Q: What surface of the target does this antibody Fv cover?

A: It covers one face of a helix, the strand that follows, and nearby loops and strands on an actinomycete enzyme of the catechol 2,3-dioxygenase-like lactoylglutathione lyase family. All structures and outcomes here come from computation, not experiment.

Q: The target sequence is: MFITGVRHLKIWVTDLGRSRAFYEKVFRLEHSISFADDDGVVRGMSFRIPGVAFELAIRENPELAKAMHDADPFALATTREGLEQWVEHLDRLDIWHPPIVRASRGWACGFRDPDGIQIRLYAYDEEVAGETGDHVVSGGAPKKWMGS

The starting antibody is: VH: QVQLQQSDAELVKPGASVKISCKASGYTSTNYEMHWVKQKPEQGLEWIGYIELGYGQKKYNEKFKGKATLTADKSSSTAYMQLNSLTSEDSAVYFCKMNSDGYWGQGTTLTVSS VL: DIVMTQSQKFMSTSLGNRVSVTCKASQNVKSFLAWFQQKPGQSPKTLIYSADFRASGVPDRFTGSGSGTDFTLTINNVQSEDLAEYFCQQSLIYPFTFGGGTKLEIK

How are their residues told apart?

A: Antibody residues carry HC for heavy chain or LC for light chain, and unlabelled residues are the target's. Numbering is sequential along each chain.

Q: The first step combines HC tyrosine 27 to isoleucine with HC glutamate 52 to glutamine. The tyrosine grazes target Glu30 and His31, and the glutamate rests on Ile33. Is this an upgrade?

A: Yes, a predicted upgrade, and it becomes the running best. HC Ile27 only brushes Arg48, while HC Gln52 stays against Ile33 and adds a hydrogen bond to the Ser32 backbone. An amide can donate to a backbone carbonyl where a carboxylate cannot, which may help, though neither replacement is tested alone.

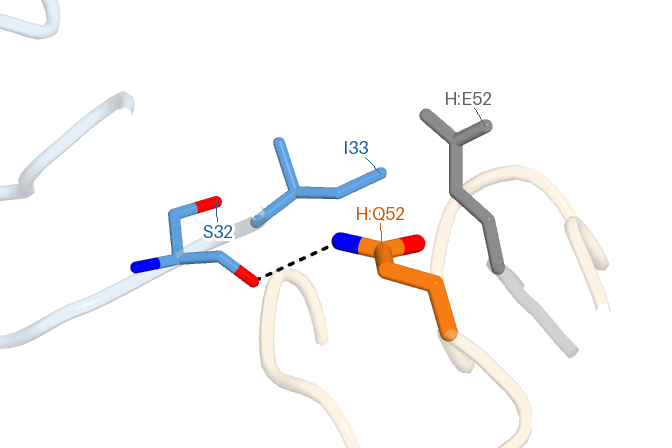
HC glutamate 52 to glutamine beside Ser32 and Ile33, with the old side chain gray, the new one orange and target residues blue. Here and below, any dashes link polar atoms that lie close in one sampled model; some don't hold up in repeat predictions, and the text doesn't count them.

Q: What would you expect from HC glutamate 33 to lysine with HC serine 100 to threonine? The glutamate lies against Ile33 and hydrogen-bonds to the Ser34 backbone, and the serine just reaches His31.

A: Probably much weaker binding, so the running best stays. The variant cannot be placed reliably on the target. Lysine may fail because it cannot accept a backbone hydrogen bond, but the threonine could also contribute.

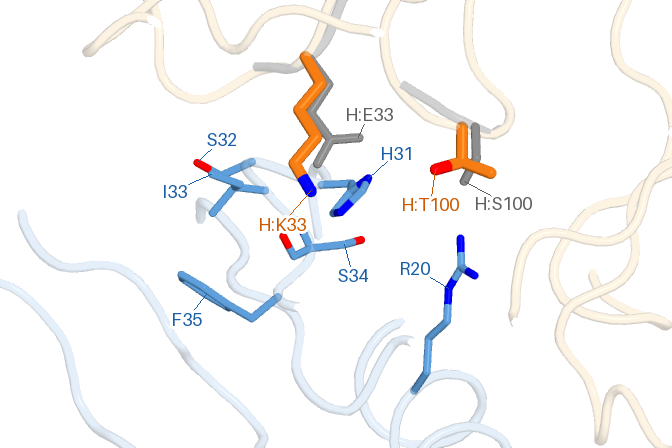
HC glutamate 33 to lysine and serine 100 to threonine, overlaid on the earlier pose near target His31, Ile33 and Ser34.

Q: LC Ser31 hydrogen-bonds to the Gly17 backbone. Does LC serine 31 to isoleucine improve complementarity?

A: Yes, predicted binding improves, and this is the new running best. The isoleucine lies over Gly17 and Ala21, whose small size likely leaves room on the helix for a nonpolar branch. Nearby, LC Lys30 gains a salt bridge to Asp15, and LC Tyr49 takes over from LC Ser50 in bonding to Glu24.

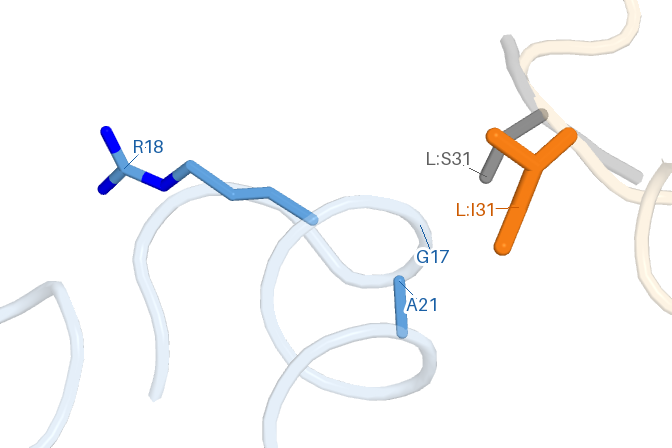
LC serine 31 to isoleucine, with target Gly17, Arg18 and Ala21.

Q: LC Phe32 nestles against Leu16, Gly17, Arg20 and Met45. Is LC phenylalanine 32 to leucine an upgrade?

A: No, a predicted downgrade, and it is dropped. Leucine keeps Arg20 and Met45 but loses Leu16 and Gly17, suggesting that the broad ring is needed to span this patch.

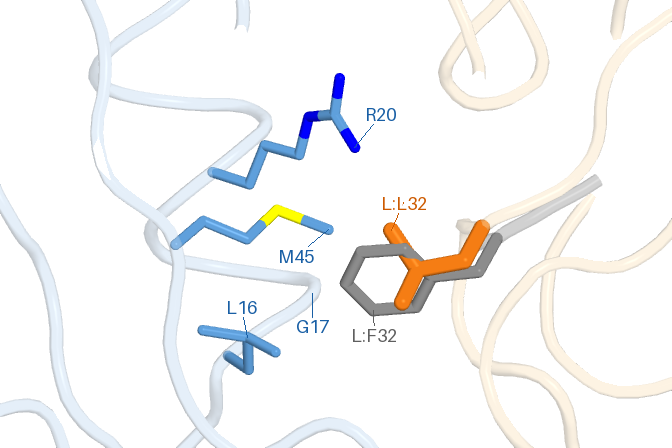
LC phenylalanine 32 to leucine, with target Leu16, Gly17, Arg20 and Met45.

Q: What should happen with LC phenylalanine 32 to aspartate on that same patch, plus HC aspartate 101 to alanine? HC Asp101 forms a salt bridge with Arg20.

A: Binding is expected to weaken greatly, so neither is kept. HC Ala101 makes no lasting contact, and LC Asp32 merely grazes Gly17. Losing both a charge pair and a nonpolar cover is the likely cause, in unknown proportions.

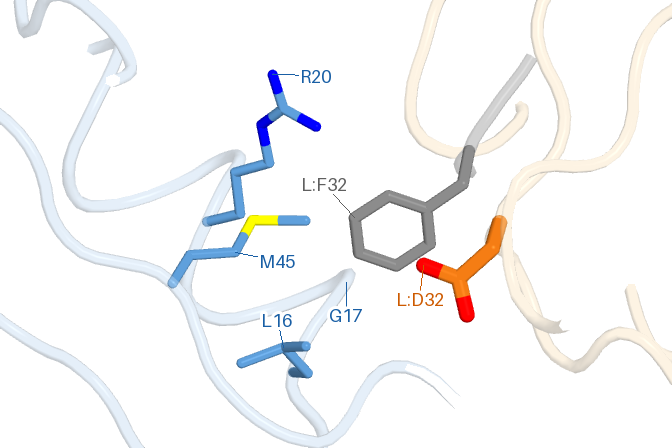
LC phenylalanine 32 to aspartate, with target Leu16, Gly17, Arg20 and Met45.

Q: Do LC lysine 30 to glutamine and LC tyrosine 94 to aspartate improve the fit? The lysine pairs with Asp15 and Glu60. The tyrosine covers Ala36 and Gly40, bonding backbone to backbone with the latter.

A: No, predicted binding worsens sharply, and both are discarded. No dependable bound structure emerges. Plausibly, glutamine gives up the attraction to two acids, while aspartate puts a charge where a ring fits.

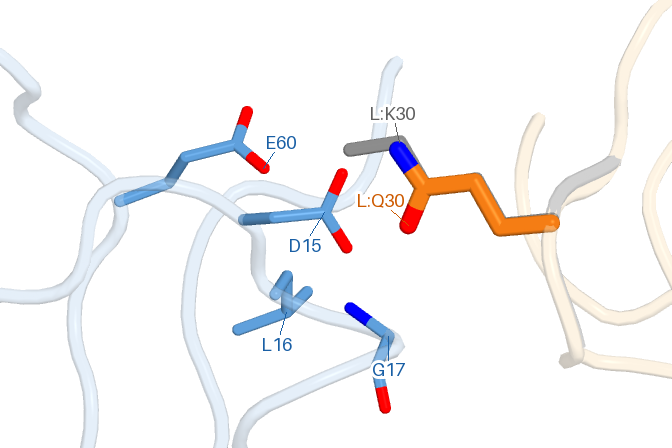
LC lysine 30 to glutamine, overlaid on the earlier pose near target Asp15 and Glu60.

Q: LC Phe96 leans on Val42. Is LC phenylalanine 96 to isoleucine an upgrade?

A: No, more of a sidegrade in the predictions, so phenylalanine stays. Isoleucine has no consistent contact, but LC Tyr94 now reaches Val42, which may compensate.

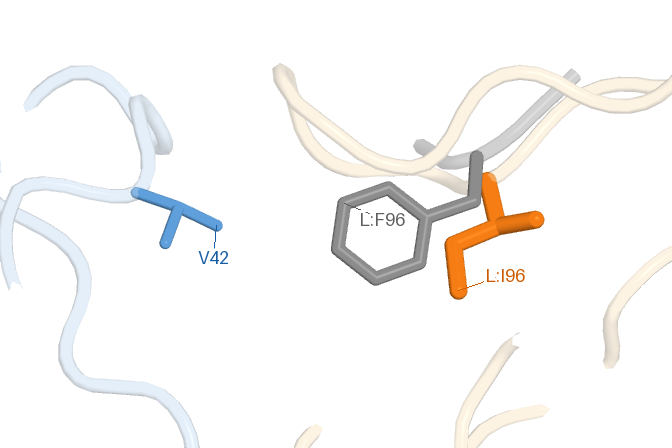
LC phenylalanine 96 to isoleucine, with target Val42.

Q: What would you expect of HC asparagine 31 to lysine with HC tyrosine 50 to phenylalanine? The asparagine touches Ile33 and bonds through its backbone to Ser32 and Arg48. The tyrosine skims Ser34.

A: Probably no change in binding, and the running best stands. HC Lys31 keeps the backbone bonds and trades the Ile33 contact for a salt bridge to Glu55, perhaps an even exchange. HC Phe50 has no stable contact.

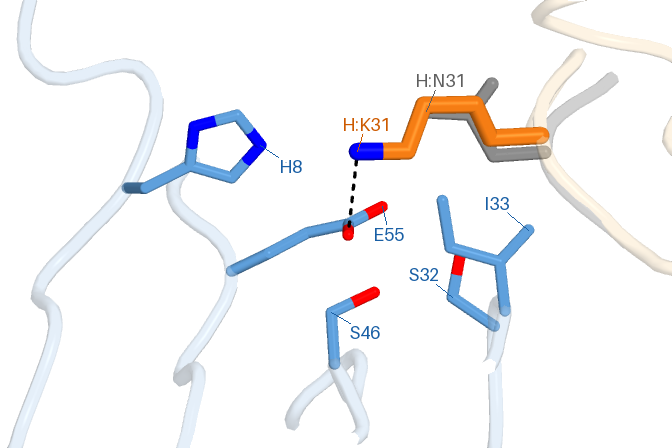
HC asparagine 31 to lysine, with target Ser32, Ile33 and Glu55.

Q: Do HC glutamate 33 to aspartate and HC tyrosine 55 to tryptophan improve complementarity? Both old residues touch Ile33, and the glutamate also bonds to the Ser34 backbone.

A: No, modelled binding worsens, so the pair is dropped. HC Asp33 preserves both interactions, whereas HC Trp55 hardly reaches Ile33. The larger ring may fit poorly, though a cost from the shorter acid cannot be excluded.

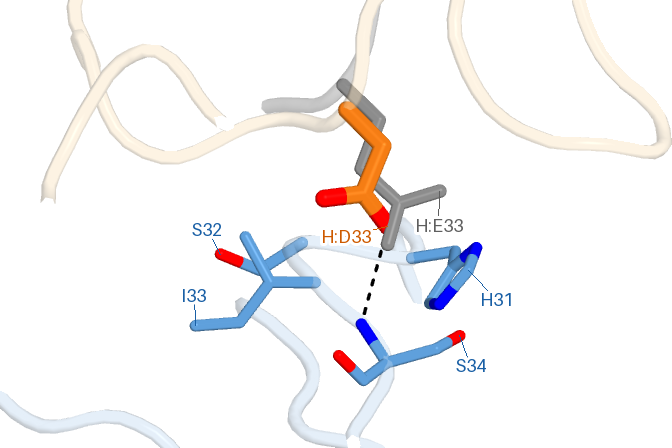
HC glutamate 33 to aspartate, with target Ile33 and Ser34.

Q: Is HC glutamine 52 to glutamate with LC phenylalanine 53 to isoleucine an upgrade? In the running best, the glutamine touches Ile33 and bonds to the Ser34 backbone. The ring lies along Ala21, Glu24 and Lys25.

A: No, a computed sidegrade, and it is not carried forward. HC Glu52 keeps Ile33 but loses the hydrogen bond, and LC Ile53 touches only Glu24. Either the lost contacts matter little or the replacements offset each other.

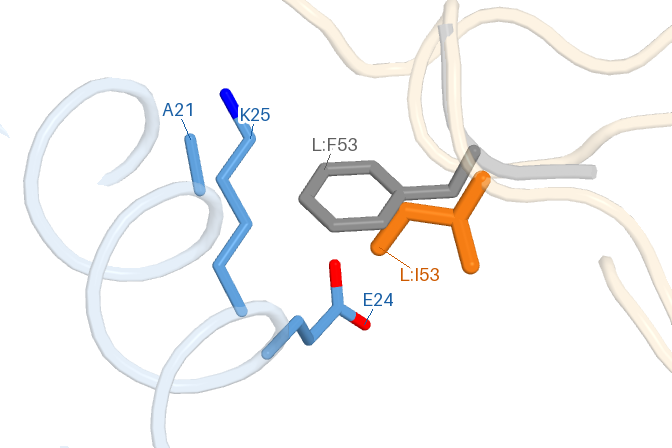
LC phenylalanine 53 to isoleucine, with target Ala21, Glu24 and Lys25.

Q: How should binding respond to HC tyrosine 55 to phenylalanine with LC tyrosine 49 to valine? HC Tyr55 rests on Ile33. LC Tyr49, in the framework, lies against Glu24 and hydrogen-bonds to it.

A: It probably weakens, so both tyrosines stay. HC Phe55 loses regular contact, and LC Val49 scarcely meets Glu24. Valine is short and has no hydroxyl to offer the acid, but either replacement could be responsible.

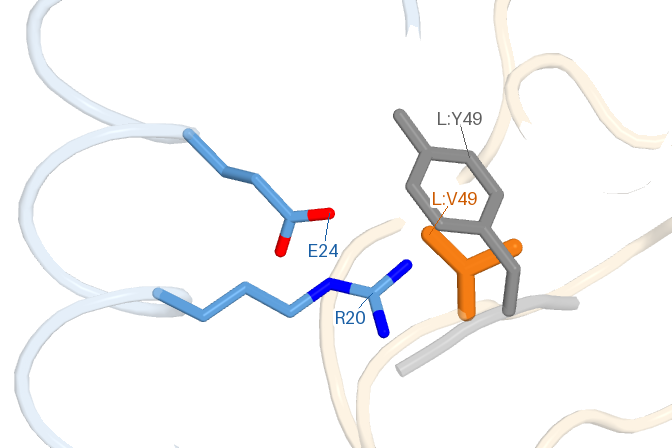
LC tyrosine 49 to valine, with target Arg20 and Glu24.

Q: LC Tyr94 sits on Ala36 and Gly40, with a backbone bond to Gly40. Does LC tyrosine 94 to phenylalanine improve the fit?

A: No, predicted binding is essentially unchanged, and the running best remains. Phenylalanine makes the same contacts, so the hydroxyl appears dispensable.

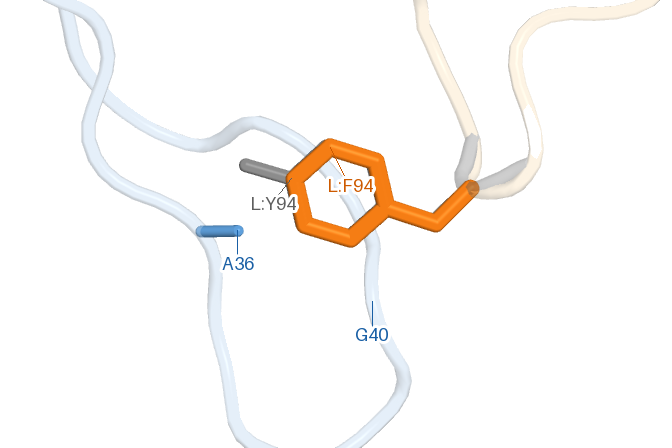
LC tyrosine 94 to phenylalanine, with target Ala36 and Gly40.

Q: Is HC asparagine 31 to aspartate with LC leucine 92 to asparagine an upgrade? HC Asn31 touches Ile33, and its backbone bonds to Ser32 and Arg48. The leucine's backbone pairs with that of Val42.

A: No, a predicted sidegrade, and it is set aside. HC Asp31 retains the Arg48 bond but loses the others and sits near negatively charged Glu55. The contacts do not explain why this costs so little. LC Asn92 keeps the Val42 bond, presumably because it needs only backbone atoms.

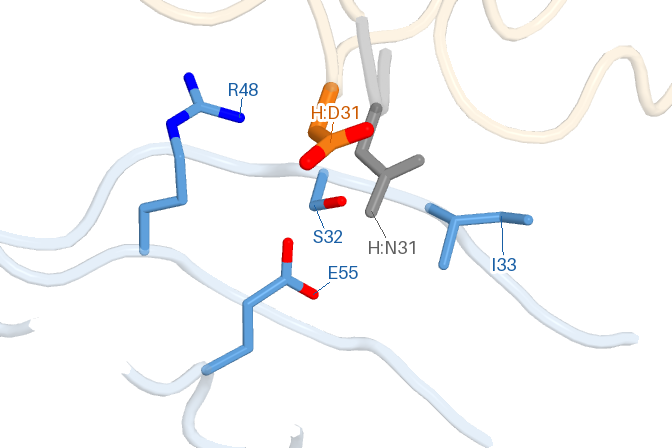
HC asparagine 31 to aspartate, with target Ser32, Ile33, Arg48 and Glu55.

Q: LC Ile31 covers Gly17 and Ala21. What would you expect LC isoleucine 31 to leucine to do?

A: Probably weaken binding, so isoleucine stays. Leucine touches Gly17 but misses Ala21, and LC Lys30 loses its bridge to Asp15. The two side chains are the same size, so isoleucine's branch nearer the backbone seems to suit this helix.

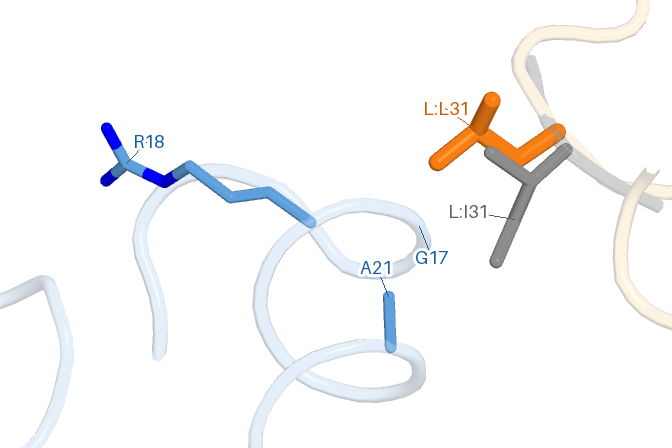
LC isoleucine 31 to leucine, with target Gly17, Arg18 and Ala21.

Q: Do LC phenylalanine 53 to isoleucine and LC tyrosine 94 to phenylalanine together improve complementarity? The first ring touches Ala21, Glu24 and Lys25, and the second Ala36 and Gly40.

A: Yes, computed binding improves, making this the running best. LC Ile53 touches just Glu24, and LC Phe94 keeps the tyrosine's contacts. HC Asn99 gains a bond to the Ser32 backbone, and LC Ser50 replaces LC Tyr49 in bonding to Glu24. Both replacements appear in earlier neutral steps, and the contacts do not clearly explain their joint benefit.

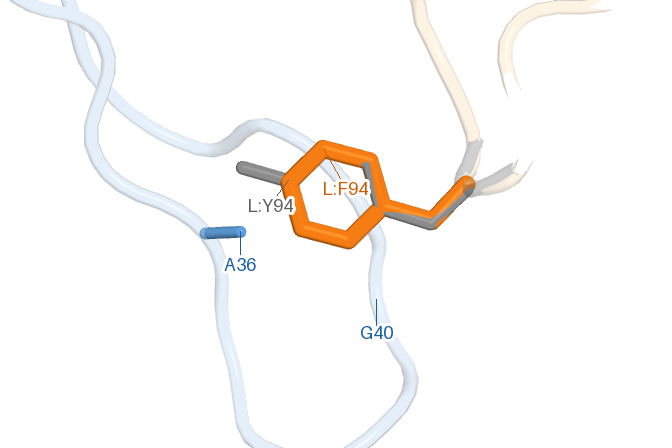
LC tyrosine 94 to phenylalanine, beside target Ala36 and Gly40.

Q: Is LC phenylalanine 32 to isoleucine with LC serine 50 to glutamate an upgrade? The ring now touches Leu16, Arg20 and Met45, and the serine hydrogen-bonds to Arg20 and Glu24.

A: No, a large predicted downgrade, and neither is kept. LC Glu50 forms a salt bridge with Arg20 but loses the Glu24 bond, while LC Ile32 only brushes Gly17. Losing the ring probably outweighs the new charge pair, although an acid near Glu24 may also hurt.

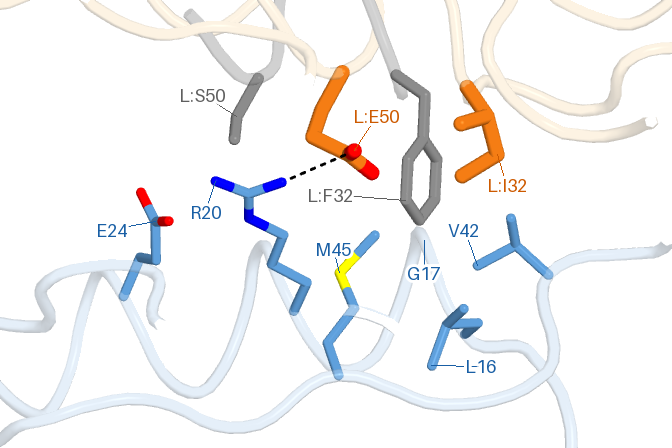
LC phenylalanine 32 to isoleucine and serine 50 to glutamate, with target Leu16, Gly17, Arg20, Glu24 and Met45.

Q: Which design is best overall?

A: The one carrying HC Ile27, HC Gln52, LC Ile31, LC Ile53 and LC Phe94. Its predicted binding is far better than the starting antibody's, and its interface is modelled with confidence.

Its sequence is: VH: QVQLQQSDAELVKPGASVKISCKASGITSTNYEMHWVKQKPEQGLEWIGYIQLGYGQKKYNEKFKGKATLTADKSSSTAYMQLNSLTSEDSAVYFCKMNSDGYWGQGTTLTVSS VL: DIVMTQSQKFMSTSLGNRVSVTCKASQNVKIFLAWFQQKPGQSPKTLIYSADIRASGVPDRFTGSGSGTDFTLTINNVQSEDLAEYFCQQSLIFPFTFGGGTKLEIK

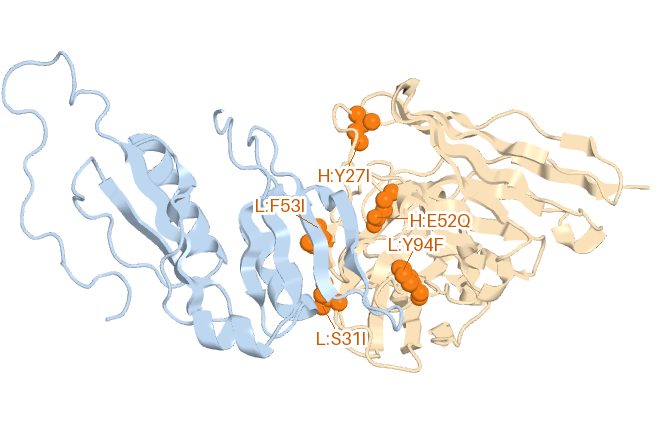
The whole final complex, with the target pale blue, the antibody pale orange and the changed side chains as orange spheres.

Q: What does this target want from a binder?

A: On the helix, the predictions favor isoleucine at LC 31 and phenylalanine at LC 32, each supported by single replacements. Around them, they appear to favor polar partners for the target's charges: LC Lys30 for Asp15 and Glu60, and LC Ser50 for Arg20 and Glu24.

Along the strand from His31 to Ser34, the favored design offers side chains that hydrogen-bond to the target's backbone, from HC Glu33, HC Gln52, HC Asn99 and HC Asp101. At the Gly40 to Val42 loop, it uses backbone bonds from LC 92 and LC 94, with a ring at LC 94 that does best as phenylalanine alongside LC Ile53. HC 31, LC 92 and LC 96 seem more tolerant.

The predictions argue against losing the LC 32 ring or putting leucine at LC 31. Less certainly, since these come in pairs, they disfavor lysine at HC 33, aspartate at LC 94, removing the charge at LC 30 or HC 101, and replacing the tyrosines at HC 55 and LC 49.